# A nanobody interface on the strands of CcmA

A phenylalanine on a β-strand lay at the center of the modelled site on CcmA, a cell shape determination protein from Alphaproteobacteria. Each complementarity-determining region (CDR) of the starting nanobody reached its ring. All structures and effects on binding below were computed, so they are plausible estimates and not measurements.

Target sequence: MFSRDSDKKERSYTSSSVIGTEMQINGNIKCQGHLVLKGKVKGNIECENLNISSEGNLRGNIKSHQSVIGGNFEGDVFSESLAIESSANIKGNLYYNSLEAEPGAKLDVQFIMGLEKEKEKEKKVKSSSKNSVKASKAKGTNG

Starting nanobody: EVQLVESGGGVVQPGGSLRLSCVASRILDDSSIMAWYRQTPGNQRDWLATIVSERMIFYADSVKGRFTVSRDNAKNTVYLQMNSLRPEDTALYYCRDHNYGYWGQGTLVTVSS

Backbone model:
Amino acid sequence: MFSRDSDKKERSYTSSSVIGTEMQINGNIKCQGHLVLKGKVKGNIECENLNISSEGNLRGNIKSHQSVIGGNFEGDVFSESLAIESSANIKGNLYYNSLEAEPGAKLDVQFIMGLEKEKEKEKKVKSSSKNSVKASKAKGTNG
Amino acid sequence: EVQLVESGGGVVQPGGSLRLSCVASRILDDSSIMAWYRQTPGNQRDWLATIVSERMIFYADSVKGRFTVSRDNAKNTVYLQMNSLRPEDTALYYCRDHNYGYWGQGTLVTVSS
């Protein structure tokens, strides 16, 4: 028996795991790739890329490289890159290194930018100015 | 059930330093999200810092540049290095396991001349 895998994979490798609208999960989810949440989850999600669609509902914490939130979310997000779509309804604390937000979202949140973003700015300044003085920042906002 | 035990608090002069430790009763790993808070009498607990990974470390503005959170997963321990301490840093300091919502008992830090 032999099979041809040639017709597939290259484009479908970015395929997502999908939690459909009829699903309700109470528990933690760990996904090494892309997760699309259209249903309900109560628990923590750790994945590479998370998309909460407009009908999705999550209560718990998110840890990801990238999150796109278009649905209902309550909890804390820890993402290097965070995008908030206009349909989002979010309550909690948003921890990110990079943020994009569309107008129209309902947000009851604190915005907390990460140290990694500050390190990247310091590296850029250092490489362009040859700064020999230790960088010390006494700046910030509490969301 | 997770238990967190903070230690390292004490009395220091303004401008001094302390290192707090928080030992967890569970194995800490790449999925662990650990935080430090503090509380003065009659007030809510104030968030100070959260460590998620080496690339995701977050600080409240009031302590940024003065406090450093770190962890050693092999020892199930989270640290808070506090430098340039001020009288307003006087508080009961708590460790929190964000994954499960557990709190430690706290360790007292007093900064006074």

Numbering is sequential along each chain and follows no antibody scheme. Each mutant was made from the running best nanobody and compared with it.

## CDR2 and CDR1 around target Phe78

The first mutant combined Thr50 to Gly with Val52 to Asn. Both original CDR2 residues rested against target Phe78, and Val52 also met target Lys63. The mutant was predicted to bind far worse and was dropped. It had no reliable placement on the target, perhaps because it offered the ring less nonpolar surface.

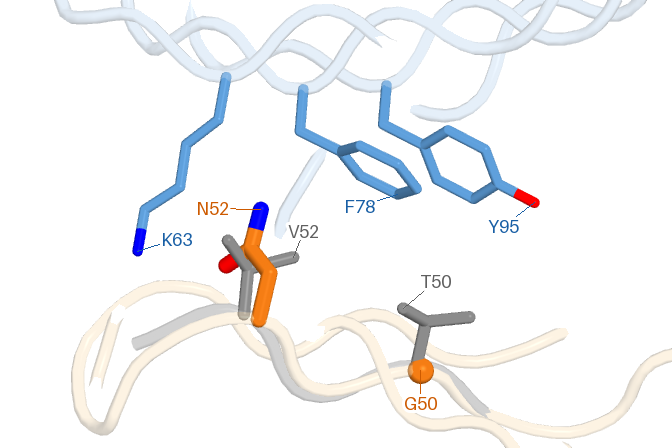
Thr50 to Gly and Val52 to Asn are overlaid on the earlier pose, with old side chains gray, new ones orange, and target Lys63, Phe78 and Tyr95 blue. The close-ups each come from a single predicted structure, whose polar contacts are dashed; only those that persist from model to model count as bonds in the text.

Val52 to Tyr came with Ile57 to His, at a position that grazed target Gly114 and Leu115. The pair was predicted to strongly disfavor complex formation, and its pose was uncertain. Tyrosine may have fitted poorly beside target Lys63 and Phe78, although either substitution could have been responsible.

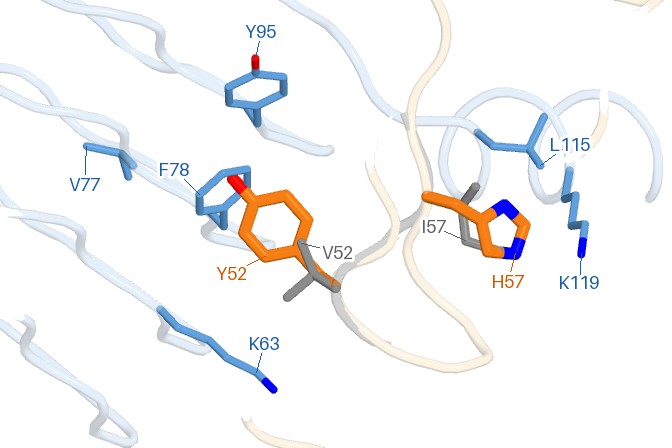
Val52 to Tyr and Ile57 to His are overlaid on the earlier pose near target Lys63, Phe78 and Leu115.

Met56 to Trp enlarged a CDR2 side chain lying against target Ser79 and Glu80. The predicted result was a large loss in affinity. No dependable pose emerged, leaving no contacts to explain the loss.

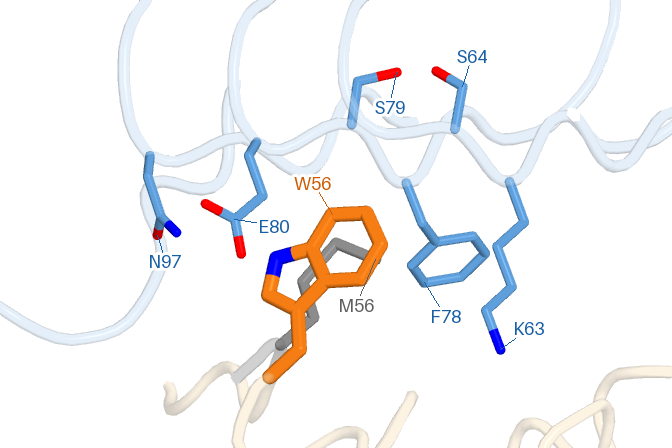
Met56 to Trp is shown with target Phe78, Ser79, Glu80 and Asn97.

Ile33 to Leu reshaped a CDR1 residue touching target Phe78. The mutant was predicted to perform far worse than the running best and could not be placed reliably. Because these residues are isomers, shape probably mattered here beyond hydrophobicity alone.

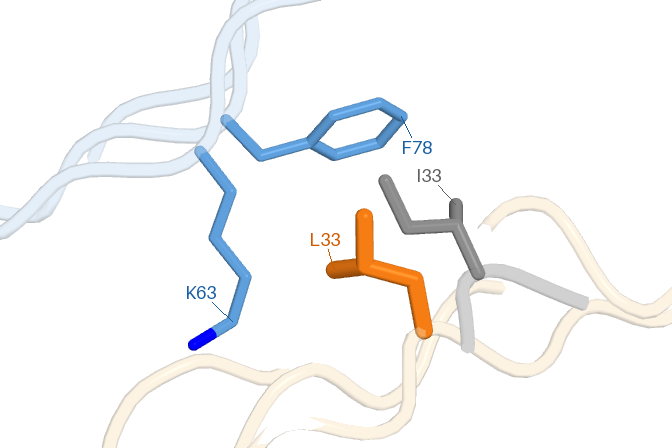
Ile33 to Leu is shown with target Lys63 and Phe78.

## The helix at target Leu115 and the aromatic surface

Tyr59 to Met replaced a CDR2 ring that only brushed target Leu115. Here the substitution raised predicted binding and was carried forward. Methionine settled against that leucine, and binder Arg55 gained a backbone hydrogen bond to target Asn97. A flexible nonpolar chain may have reached the helix more easily than the rigid ring.

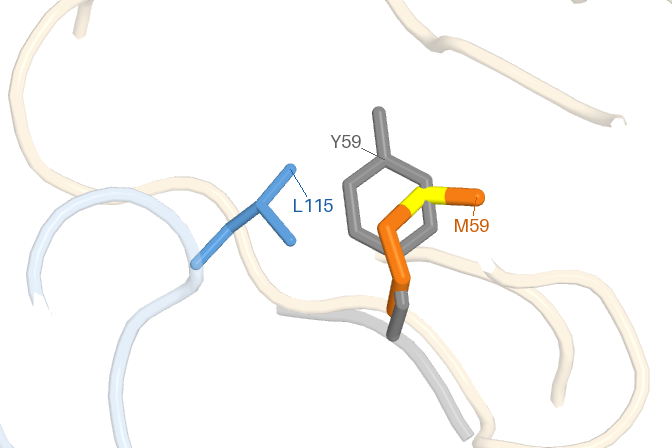
Tyr59 to Met is shown with target Leu115.

Ile33 to Val was paired with His98 to Ser in CDR3. The isoleucine contacted target Lys63 and Phe78, while the histidine touched the same ring and hydrogen-bonded to target Asp76. In the prediction, this mutant fell far short of the running best. Its pose was unresolved, possibly because both smaller side chains left the ring less covered.

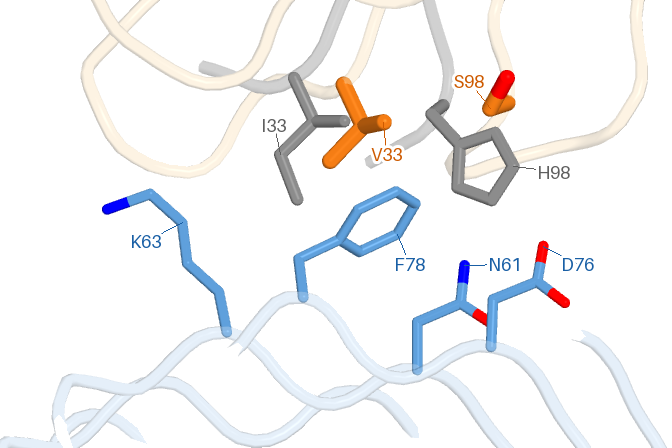
Ile33 to Val and His98 to Ser are shown with target Lys63, Asp76 and Phe78.

Phe58 to Leu accompanied Tyr100 to Asn. Binder Phe58 spanned target Tyr95, Tyr96, Ile112, Met113 and Gly114, whereas binder Tyr100 had no consistent partner. Expected to bind far worse, the mutant was discarded. It lacked a clear pose. Loss of the broad aromatic contact was a plausible cause, though it was not isolated.

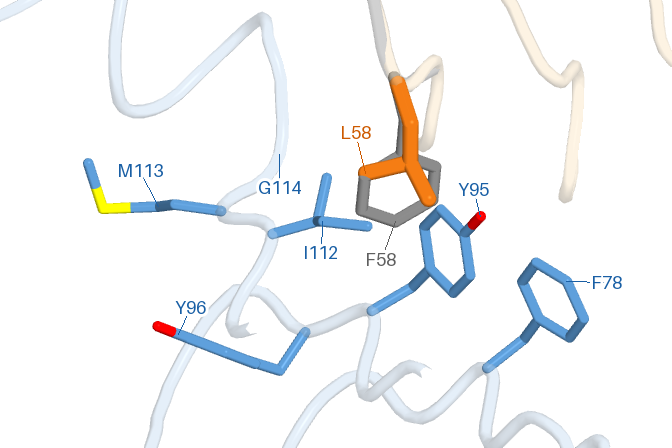
Phe58 to Leu is overlaid on the earlier pose near target Tyr95, Tyr96 and Ile112.

Ile57 to Val shortened a residue that now leaned on target Leu115 and shared a backbone-to-backbone hydrogen bond with it. The substitution was predicted to leave complex formation about the same, and Ile57 stayed. Valine preserved both contacts, suggesting that the extra carbon contributed little.

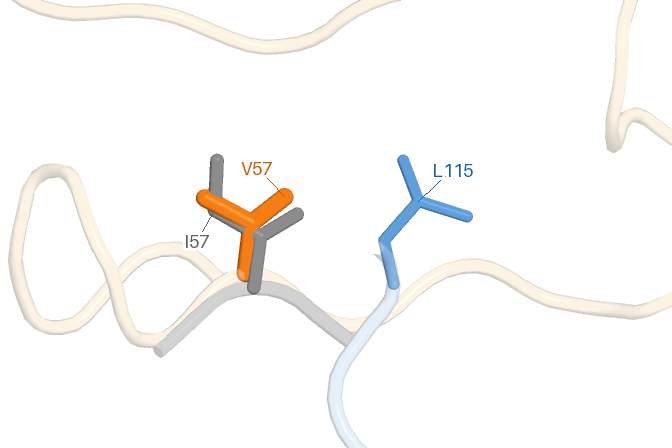
Ile57 to Val is shown with target Leu115.

## The strands bearing target Glu46, Lys63 and Phe78

Ile33 to Thr put a hydroxyl at the position touching target Lys63 and Phe78. The computed outcome was a large loss in affinity, with no trustworthy pose. Threonine kept the β-branch but was probably too small or too polar for this surface.

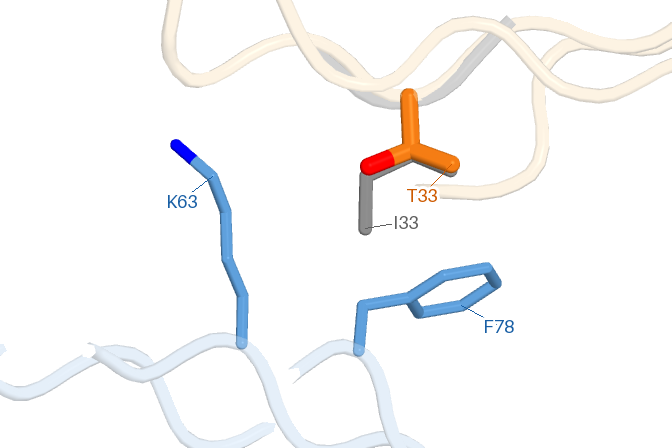
Ile33 to Thr is overlaid on the earlier pose near target Lys63 and Phe78.

Ser31 to Thr added a methyl group to a CDR1 residue hydrogen-bonded to target Lys30 and Glu46. The mutant was predicted to perform worse than the running best. Threonine touched the glutamate but made neither bond, perhaps because branching redirected its hydroxyl. A new hydrogen bond from binder His98 to target Asn61 apparently did not compensate.

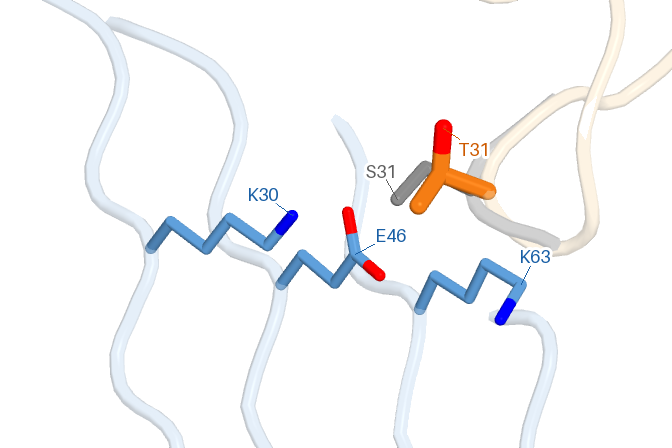
Ser31 to Thr is shown with target Lys30, Glu46 and Lys63.

Val52 to Asn and Phe58 to Leu altered, respectively, the contacts with target Lys63 and Phe78 and those around target Tyr95. Together they sharply lowered predicted binding, and the pose became uncertain. Weaker nonpolar packing was a possible reason, but neither substitution was examined alone.

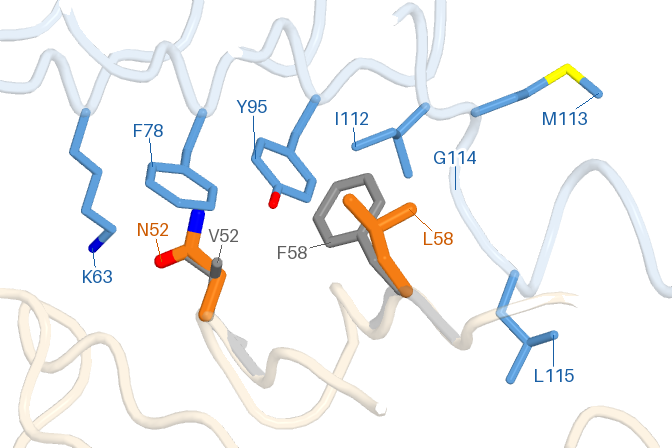
Val52 to Asn and Phe58 to Leu are overlaid on the earlier pose near target Lys63, Phe78 and Tyr95.

## The flanks of target Phe78

Met56 to Trp returned alongside Asn99 to Met in CDR3. Binder Met56 lay against target Phe78, Ser79 and Glu80, and binder Asn99 made a backbone hydrogen bond to target Asn44. In the prediction, the pair outperformed the running best, and both substitutions were kept.

Tryptophan retained its predecessor's partners. Binder Met99 kept the backbone bond, added another to target Asn61, and nestled against target Asn44, Asn61 and Ile62. Binder His98 gained a backbone hydrogen bond to target Asn61 and contact with target Tyr95. Binder Arg55 traded its bond to target Asn97 for a salt bridge with target Glu116, while binder Ser31 lost its bond to target Glu46. The added packing pointed to Met99 as a contributor, especially as Trp56 alone had fared badly. However, Met59 had also arrived since then, so credit could not be assigned.

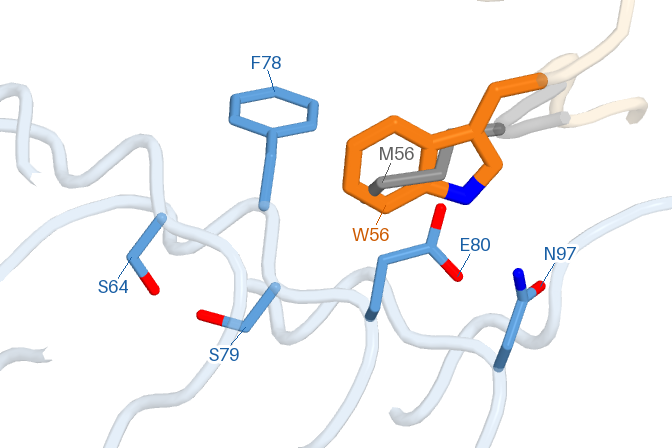
Met56 to Trp is shown with target Ser64, Phe78, Ser79, Glu80 and Asn97.

Val52 to Arg changed a residue that by now only skimmed target Lys63 and Phe78. The mutant was predicted to bind far worse and was dropped. No reliable pose was found. A long cation may have been unwelcome beside the lysine, and every mutant at this position was consistent with a preference for a compact nonpolar residue.

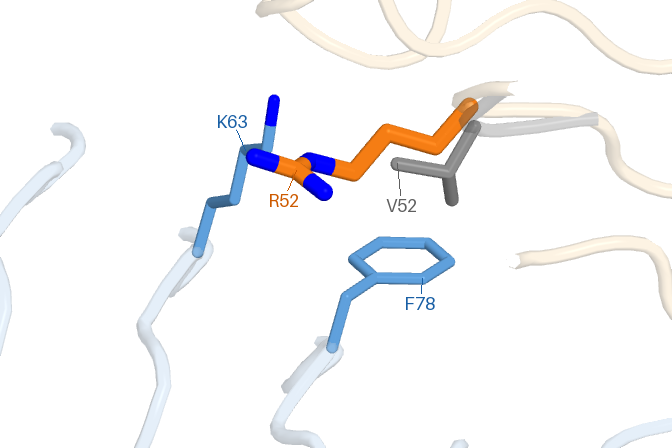
Val52 to Arg is overlaid on the earlier pose near target Lys63 and Phe78.

## The polar margins

Asp30 to Trp replaced a CDR1 residue with a backbone hydrogen bond to target Lys63. The substitution was predicted to strongly disfavor complex formation. Tryptophan kept the bond and pressed against target Cys47 and Lys63, but the pose shifted. Binder Ser31 regained its bond to target Glu46, and binder Asp29 formed a salt bridge with target Lys30 while approaching the like-charged glutamate. Elsewhere, the binder's framework Trp47 left target Tyr95 and Ile112, and its Arg55 salt bridge broke. The local gains seemingly came at the cost of the overall fit.

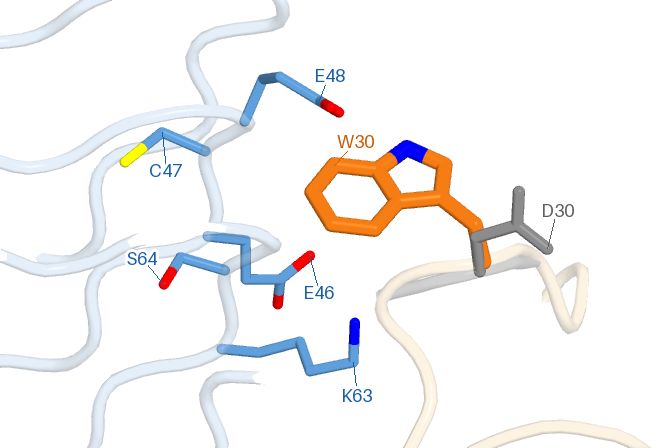
Asp30 to Trp is shown near target Cys47 and Lys63, with the old binder overlaid on the new pose.

Met99 to Asp put a short acid where methionine had contacted target Asn44, Asn61 and Ile62. The estimate was a large loss in predicted affinity. Aspartate only grazed target Asn44 and made neither backbone bond. Binder His98 lost its contacts with target Asn61 and Tyr95, and binder Arg55 its salt bridge, although binder Phe58 reached target Phe78. A longer, uncharged chain probably helped seat CDR3 along these strands.

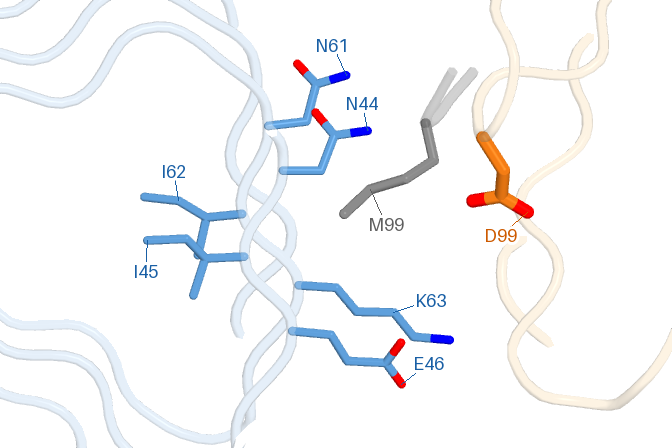
Met99 to Asp is shown with target Asn44, Asn61 and Ile62.

Arg55 to Gln neutralized the CDR2 residue salt-bridged to target Glu116. The mutant was predicted to perform better than the running best and replaced it. Glutamine scarcely reached the glutamate, but neighboring binder Trp56 gained contact with target Asn97. Exposed salt bridges often contribute little, and the added packing may have outweighed this one.

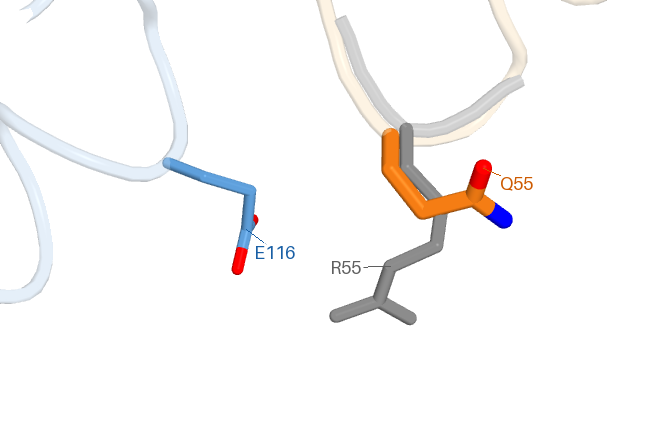
Arg55 to Gln is shown with target Glu116.

## The assembled interface

The overall best design carried Arg55 to Gln, Met56 to Trp, Tyr59 to Met and Asn99 to Met. It was predicted to bind far better than the starting nanobody, with a confidently modelled interface.

Final nanobody: EVQLVESGGGVVQPGGSLRLSCVASRILDDSSIMAWYRQTPGNQRDWLATIVSEQWIFMADSVKGRFTVSRDNAKNTVYLQMNSLRPEDTALYYCRDHMYGYWGQGTLVTVSS

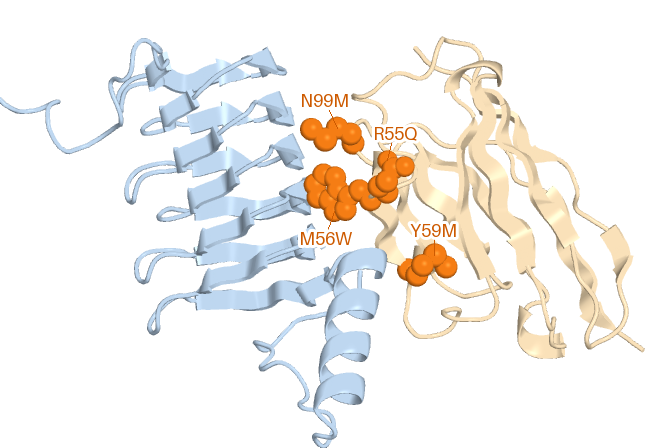
The final complex is shown with the target pale blue, the binder pale orange, and side chains that differ from the start as orange spheres.

The predictions favored a binder that surrounded target Phe78 with Ile33, Thr50 and His98, the histidine also hydrogen-bonding to target Asp76, and kept a compact Val52 nearby. They favored retaining the binder's aromatic Trp47 and Phe58 over target Tyr95 and Ile112. At target Leu115, isoleucine or valine suited binder position 57, with its backbone bond, and flexible methionine suited position 59. Methionine also suited binder position 99, where backbone bonds tied CDR3 to target Asn44 and Asn61. Neutral glutamine was preferred to arginine at binder position 55, while Trp56, which ended hydrogen-bonded to target Asn97, was favored only in the company of Met59 and Met99.

The predictions argued against reshaping or shrinking binder Ile33, branching at position 31, tryptophan at 30, arginine at 52 and a short acid at 99.